Refining an antibody Fv against a Flavobacterium DUF4829 protein

The starting design is an antibody Fv whose loops lie across strands and neighboring helices of its target, a DUF4829 domain-containing protein from Flavobacterium.

Target: MKYILITLLPILILFSSCKDQTKNNHFDITPEKIDFEKEIMNDIFLKIVDTVSFKQMYLPSPKHTEKSTEAQDTIKRVIMVDSVYAVDNELINQLEEFYDTKITLPNNKPGYKFDYKIYSENKTYNFIEASEAKLDSIWNVNPNNVNGIIYFSRIQFDDNIKFGALSVGFGAGPKAGRGFIIFIKLKNNKWVIDKVTSIWVS

Starting design: VH: QVQLVQSGSELKKPGASVKVSCKASGYRIHHYPMHWVRQAPGQGLEWMGWINKMLGSITYADDFKGRFVFSLDTSVSTAYLQISSLKAEDTAVYYCARASHFSRAFLYWGQGTLVTVSS VL: DIVMTQSPLSLPVTPGEPASISCKSSQSLLNEDLGKYLLAWYLQKPGQSPQLLIYWASKRYSGVPDRFSGSGSGTDFTLKISRVEAEDVGVYYCKQSYKGHAFGQGTKLEIK

Predicted complex (target, then binder):
Amino acid sequence: MKYILITLLPILILFSSCKDQTKNNHFDITPEKIDFEKEIMNDIFLKIVDTVSFKQMYLPSPKHTEKSTEAQDTIKRVIMVDSVYAVDNELINQLEEFYDTKITLPNNKPGYKFDYKIYSENKTYNFIEASEAKLDSIWNVNPNNVNGIIYFSRIQFDDNIKFGALSVGFGAGPKAGRGFIIFIKLKNNKWVIDKVTSIWVS
Amino acid sequence: QVQLVQSGSELKKPGASVKVSCKASGYRIHHYPMHWVRQAPGQGLEWMGWINKMLGSITYADDFKGRFVFSLDTSVSTAYLQISSLKAEDTAVYYCARASHFSRAFLYWGQGTLVTVSS
Amino acid sequence: DIVMTQSPLSLPVTPGEPASISCKSSQSLLNEDLGKYLLAWYLQKPGQSPQLLIYWASKRYSGVPDRFSGSGSGTDFTLKISRVEAEDVGVYYCKQSYKGHAFGQGTKLEIK
Repeated sequence: MKYILITLLPILILFSSCKDQTKNNHFDITPEKIDFEKEIMNDIFLKIVDTVSFKQMYLPSPKHTEKSTEAQDTIKRVIMVDSVYAVDNELINQLEEFYDTKITLPNNKPGYKFDYKIYSENKTYNFIEASEAKLDSIWNVNPNNVNGIIYFSRIQFDDNIKFGALSVGFGAGPKAGRGFIIFIKLKNNKWVIDKVTSIWVS
Repeated sequence: QVQLVQSGSELKKPGASVKVSCKASGYRIHHYPMHWVRQAPGQGLEWMGWINKMLGSITYADDFKGRFVFSLDTSVSTAYLQISSLKAEDTAVYYCARASHFSRAFLYWGQGTLVTVSS
Repeated sequence: DIVMTQSPLSLPVTPGEPASISCKSSQSLLNEDLGKYLLAWYLQKPGQSPQLLIYWASKRYSGVPDRFSGSGSGTDFTLKISRVEAEDVGVYYCKQSYKGHAFGQGTKLEIK
């Protein structure tokens, strides 16, 4: 995308067509295209986190026995969110098999940086961005009391955009990692999780 | 698009150390475990183990516990294999490979690094 | 530890004729949740890195010619080449990925 134009995009949206800039057919600013994968994540991202993060994690602590009942109920789980990775052929084949369909429109888009901040208005999770320093130390030092890390692929859709699939990894420690395929479908104009298949455990 | 490019061949004396690099491009290196595979001259492929940066875990196959160390530097998108106290028996081609999430098949391989250990 | 056993270890073939390579594992390679056998086949051509041919025992990797096929279940797996071409020369390896990883010994395919 035109990042110089992106830095101006909010202003230009506010002023679209007020006048022809540059005094002459200088360029219109196209509206930022909405990535429909990102909009679909509005329906399913928190549900995915619920599913793969195993809501109940027993952490025995003497200091938390009584007051931790209320404190643990109000303490958000810290989940590190990494960038989204590209679809691979194995995911496409799984979508074809599960929904008995043929995919002729593979998702060839590269990975991207996930905007987790738009999901910050929830009661359960505090999302933070993965960084190289945190990835190097998370399971030894754990400086932000991270409860887990989630990472996932772009969504592969069927040709009619009624079904989709993505891969998801979740790690809560060196021996507490799991990988999944998550199948999604369009139901009543909303995307919902259709099936969760476990593919690996660390 | 995905590429694994390894460092060049090495000629070493017994007792020295070597560090082989494997630079990944076309994806974020920590999204997939990195595997190492050895092939001694005229021999088959041997799985040495893997490093999973996302989980902070490293696994070595039994024959490779001790002198073999895997590491990964996400800032330069590079995995490393270090071999200390080199022996003549360590003479081999060393491959890095990236497994898929689903089948765990090795879809992408580096070109291999010949390490020769001789007096 | 899962032991992978290939046979034959050497396979001379006349061009245009079929070839078949057996691979046996010491235990089942079935991932029950996925419903797939975690068995792959690789070809290492002379002077090259290995390349993936087959995964999940029978699924051809993208771009692999139709003359390659994989089959099997449980502990017994087979790679077939319906009509061997000169470019198929090299060493074929099966590999399990059910519990760690382990390669078979390799089968060297040569043109007679």

Numbering is sequential along each chain; antibody residues are marked VH or VL, and unmarked residues belong to the target. VH H30 and VH H31 hydrogen-bond to D82, while VH M54 rests against I149 and Y151. VH F102 sits among L91, I181 and I199, flanked by VH S100 and VH S103, which hydrogen-bond to E90. VL L34 meets I199, and VL K36 pairs with E97. All structures and outcomes here are a prediction model's reading of the interface, not laboratory measurements.

1. With the swap VH F102I, computed binding goes up. Isoleucine keeps the ring's contacts with E90, L91 and I181 but gives up D88, S167 and I199, while VH R104 gains contact with W200. The smaller hydrophobic side chain may let the surrounding loops settle better. This becomes the working design.

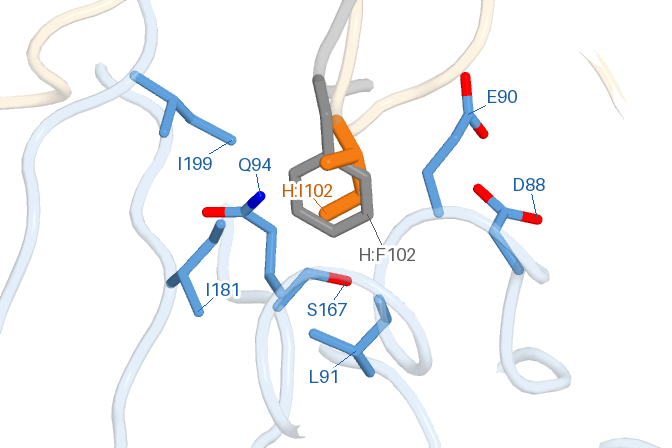
VH F102I, with the old side chain in gray, the new in orange, and target residues including E90, L91 and I181 in blue. Each close-up shows one of several predicted models, with close polar atoms joined by dashes; the text counts only contacts that most of the models share.

2. VH S100W + VL D33H is strongly disfavored by the calculation. The serine had hydrogen-bonded to E90 and the aspartate to the S198 backbone. The variant cannot be placed reliably on the target, so its contacts offer no explanation. Crowding by tryptophan is plausible, but either swap could be responsible.

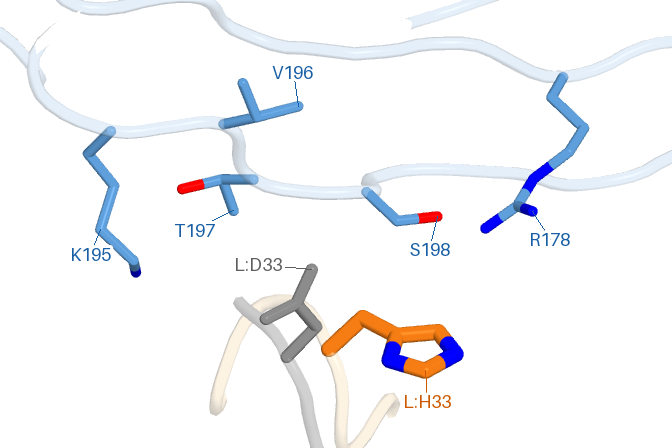
VL D33H, overlaid on the earlier design's pose, near K195, T197 and S198.

3. Computed binding goes down with VH Y32R + VH M54T. Arginine turns a marginal contact with D88 into a salt bridge. Threonine keeps methionine's contact with Y151, adds I149 and hydrogen-bonds to D82. These apparent gains do not explain the decline, though new polar bonds do not always repay the cost of displacing water.

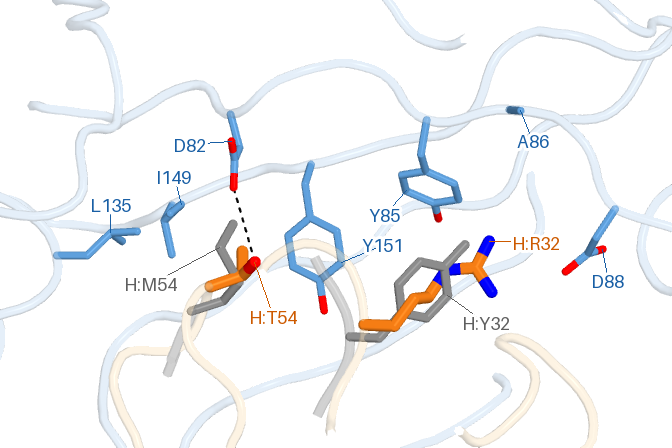
VH Y32R + VH M54T, with D82, D88, I149 and Y151.

4. The calculation disfavors VH Y32F + VH R98H + VH I102S. Phenylalanine settles against Y85, which tyrosine only grazed, and VH position 98 has no stable target contact before or after. Serine retains E90 but loses L91 and I181, while VH S100 and VH S103 lose hydrogen bonds to E90. The missing hydrophobic packing is a likely cause, although the trial does not isolate it.

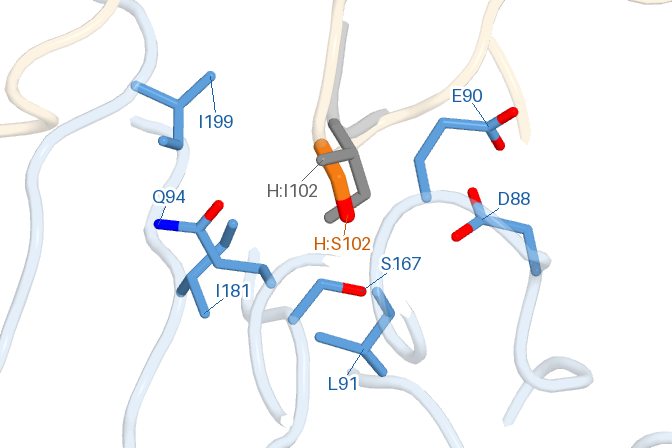
VH I102S among E90, L91, I181 and I199.

5. VL D33E leaves computed binding about the same. The longer acid still touches S198 and hydrogen-bonds to its backbone, but leaves T197. This site seems to accept either length, and the working design keeps aspartate.

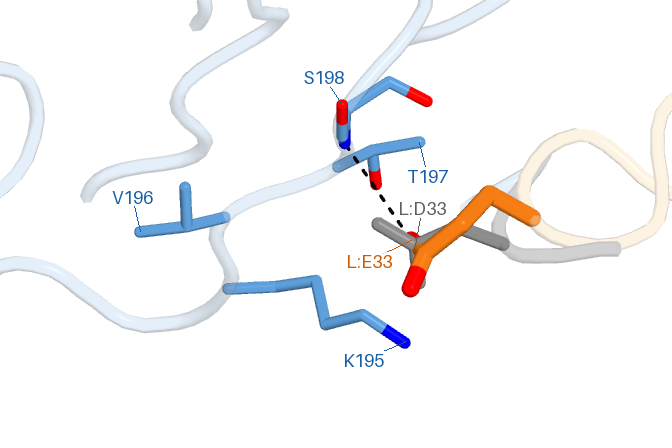
VL D33E beside K195, T197 and S198.

6. With VH R28S + VH G56F + VH S103G, computed binding goes down sharply. The first swap loses a glancing contact with S83. Phenylalanine, like the glycine it replaces, only skims the surface around W139, and the new glycine holds E90 through its backbone in place of a hydroxyl. Removing one glycine and adding another may disturb both loops, but the contacts alone do not account for so large a drop.

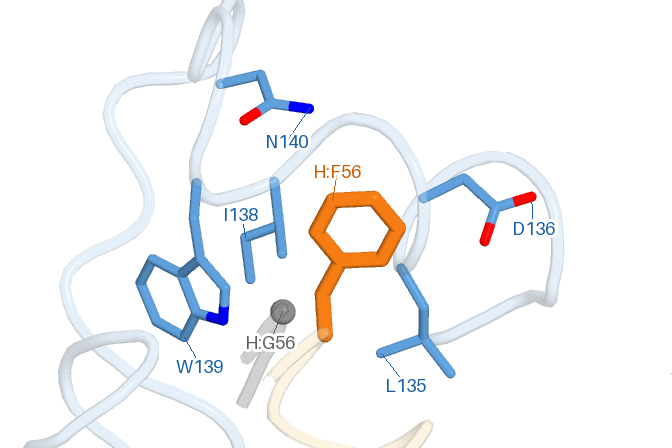
VH G56F near L135, D136 and W139.

7. VH L55V + VH S57V is disfavored by the calculation. VH V55 preserves the backbone hydrogen bond to W139 and the contact with G177, and adds G171. VH V57 still touches P174 but lacks serine's hydrogen bond to its backbone. That loss may contribute, as may the constraints of two beta-branched residues in a short loop.

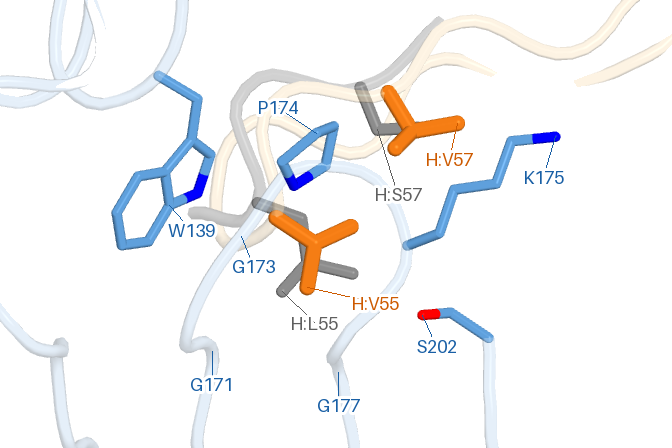
VH L55V + VH S57V, with W139, G171, P174 and G177.

8. For VH Y32N + VH S103Y + VL D33M, computed binding goes down. Asparagine loses the old ring's faint contacts, while the new tyrosine still engages E90 and also reaches N93. Methionine touches S198 without aspartate's hydrogen bond. VH L55, VH S57 and VL N31 lose hydrogen bonds as well, suggesting that local gains come at the expense of the wider fit.

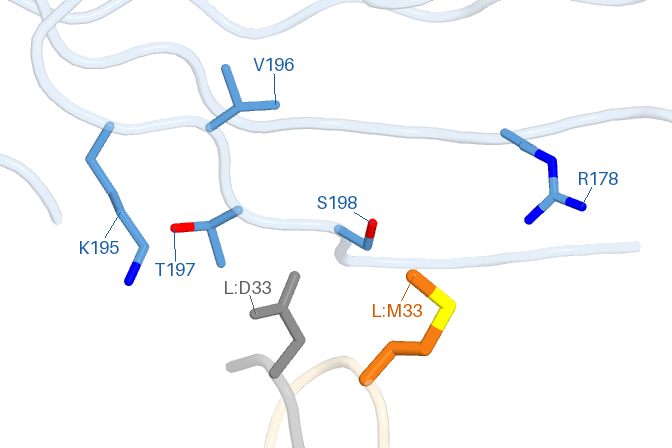
VL D33M near R178, T197 and S198.

9. The calculation disfavors the single swap VL L34I. Leucine touches both T197 and I199, whereas isoleucine keeps only I199, and VL N31 and VL D33 lose their hydrogen bonds to the S198 backbone. The two side chains are isomers, so shape is the probable cause: branching nearer the backbone may shift the loop along this strand.

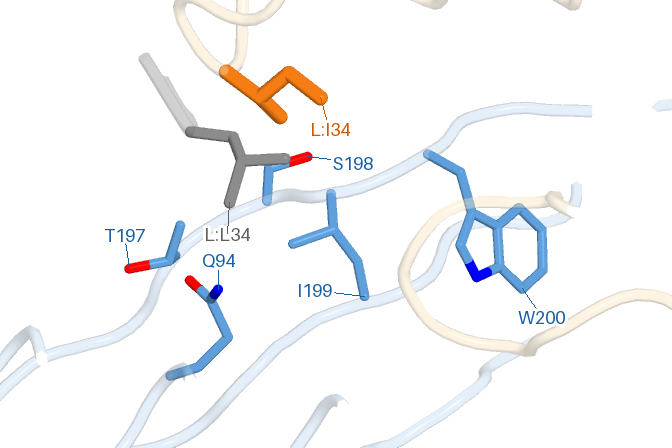
VL L34I beside T197, S198 and I199.

10. Computed binding goes up with VH H31Q + VH M54L. Histidine had hydrogen-bonded to S83 and leaned on Y85; glutamine bonds to both D82 and the S83 backbone. Leucine keeps methionine's contacts with D82 and Y151 and adds L135. An amide plausibly suits the polar loop and leucine the greasier patch beside it, though their contributions cannot be separated. Both swaps enter the working design.

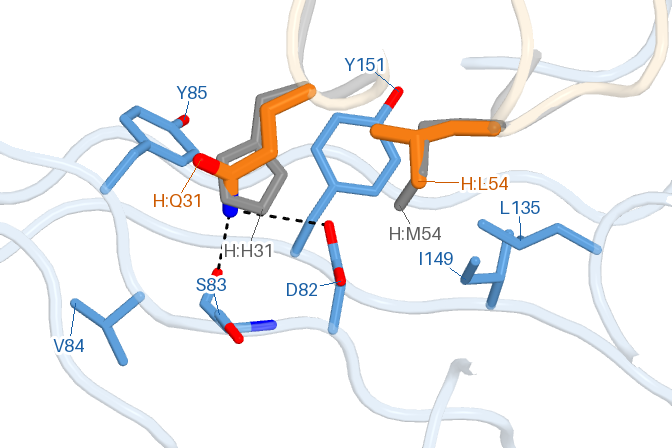
VH H31Q + VH M54L, with D82, S83, L135 and Y151.

11. VH I102L + VH R104K makes little difference to computed binding. Leucine retains E90, L91 and I199 while trading S167 for I181, and lysine lies against W200 as arginine does. Similar chemistry appears to do similar work here. Neither swap is kept.

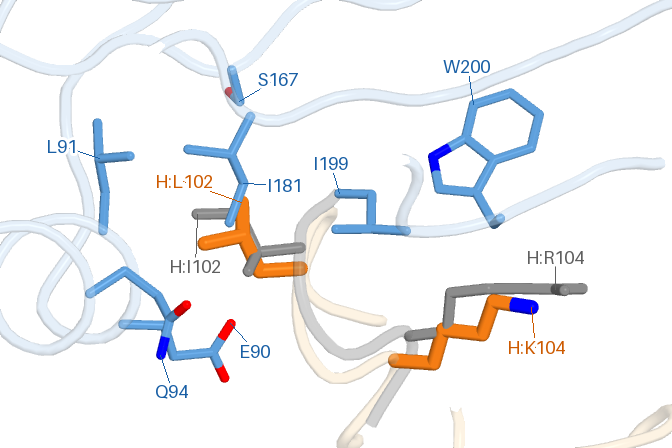
VH I102L + VH R104K, with L91, I181, I199 and W200.

12. With VH L55Y + VH T59V, computed binding goes down. Tyrosine adds contacts with Y151, G171 and W200, including a hydrogen bond to Y151, but the backbone hydrogen bond to W139 disappears. Neither residue at VH position 59 steadily touches the target. The larger ring may gain its contacts by pushing the backbone out of place.

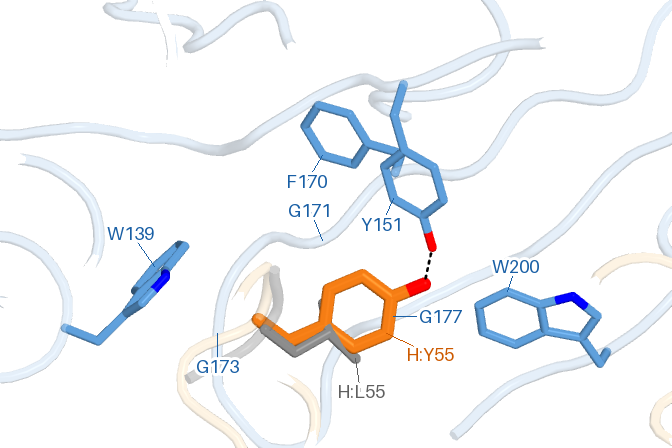
VH L55Y among W139, Y151, G171 and W200.

13. The calculation strongly disfavors VH S103K + VH R104Y + VL S62Y. Lysine replaces serine's side-chain and backbone hydrogen bonds to E90 with a salt bridge. VH Y104 keeps the contact with W200, while VL Y62 only brushes N89, to which serine had hydrogen-bonded. VH L55 also loses its bond to W139. Both serine sites may be too confined for large replacements.

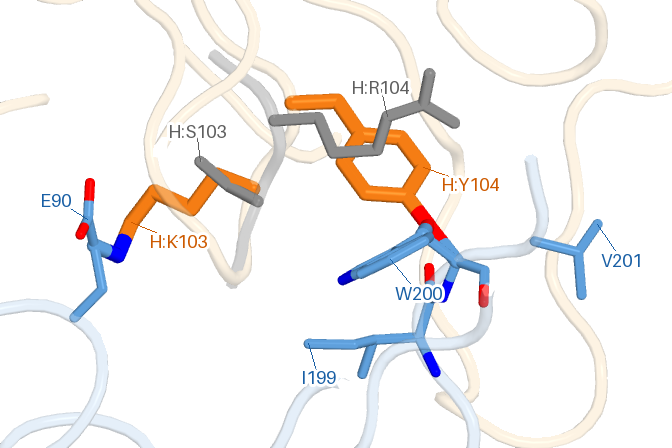
VH S103K + VH R104Y, with E90, I199 and W200.

14. VH H30R + VH N52F + VH H101F is favored by the calculation. Arginine keeps the contact with L135 and replaces histidine's hydrogen bond to D82 with salt bridges to D82 and E132. VH F52 reaches Y151, where asparagine made no stable contact. VH F101 retains histidine's contacts with Y85, Y151 and W200 and spreads over S167, V168, G169, G179 and I199. Glycines leave room on a sheet for a flat ring, so fuller packing and better charge pairing probably help, although no swap is tested alone. All three are kept.

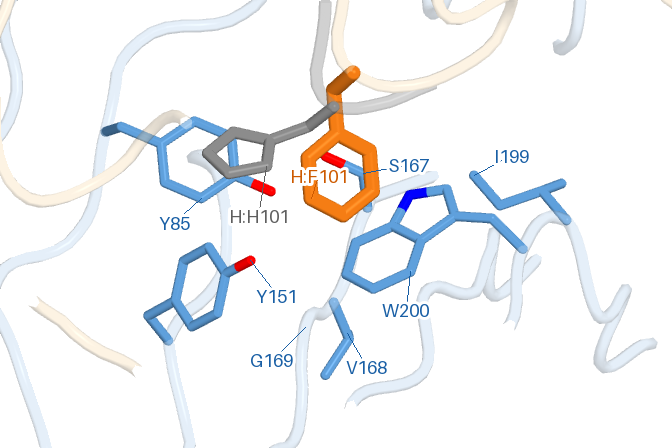
VH H101F among Y85, Y151, G169, I199 and W200.

The best design overall carries VH H30R + H31Q + N52F + M54L + H101F + F102I, with VL unchanged. Its computed binding is far above that of the starting design, and its interface is predicted with confidence.

Final design: VH: QVQLVQSGSELKKPGASVKVSCKASGYRIRQYPMHWVRQAPGQGLEWMGWIFKLLGSITYADDFKGRFVFSLDTSVSTAYLQISSLKAEDTAVYYCARASFISRAFLYWGQGTLVTVSS VL: DIVMTQSPLSLPVTPGEPASISCKSSQSLLNEDLGKYLLAWYLQKPGQSPQLLIYWASKRYSGVPDRFSGSGSGTDFTLKISRVEAEDVGVYYCKQSYKGHAFGQGTKLEIK

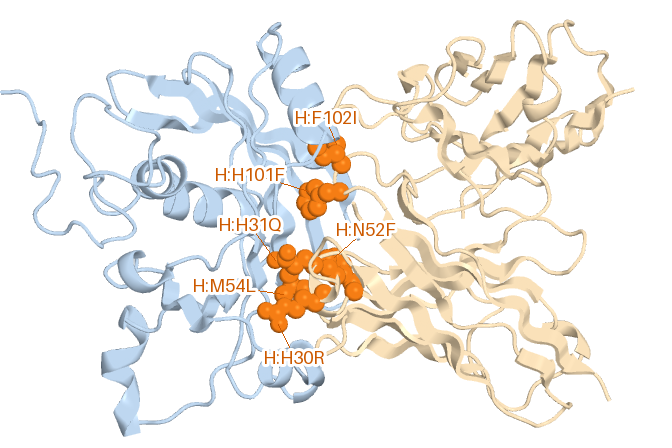
The final complex, with the target in pale blue, the Fv in pale orange, and side chains that differ from the start as orange spheres.

Against this target, the predictions favor a hydrophobic center bordered by polar and charged contacts. At the center, VH F101 covers the sheet, and isoleucine or leucine at VH 102 meets L91 and I199. VH F52, VH L54 and VH L55 gather around Y151. The acidic patch of D82, E132 and D136 is matched by basic side chains at VH 28, 30 and 53 and an amide at VH 31. Small serines at VH 100 and 103 hold E90, while leucine at VL 34 and either acid at VL 33 suit the strand around S198.

Single swaps argue against phenylalanine at VH 102 and isoleucine at VL 34. With less certainty, because the swaps come in groups, the predictions also disfavor serine at VH 102, bulky residues in place of the serines at E90, and replacement of VH Y32 or VH L55. They tend to favor preserving the hydrogen bonds to E90, W139 and the S198 backbone over adding contacts at their expense.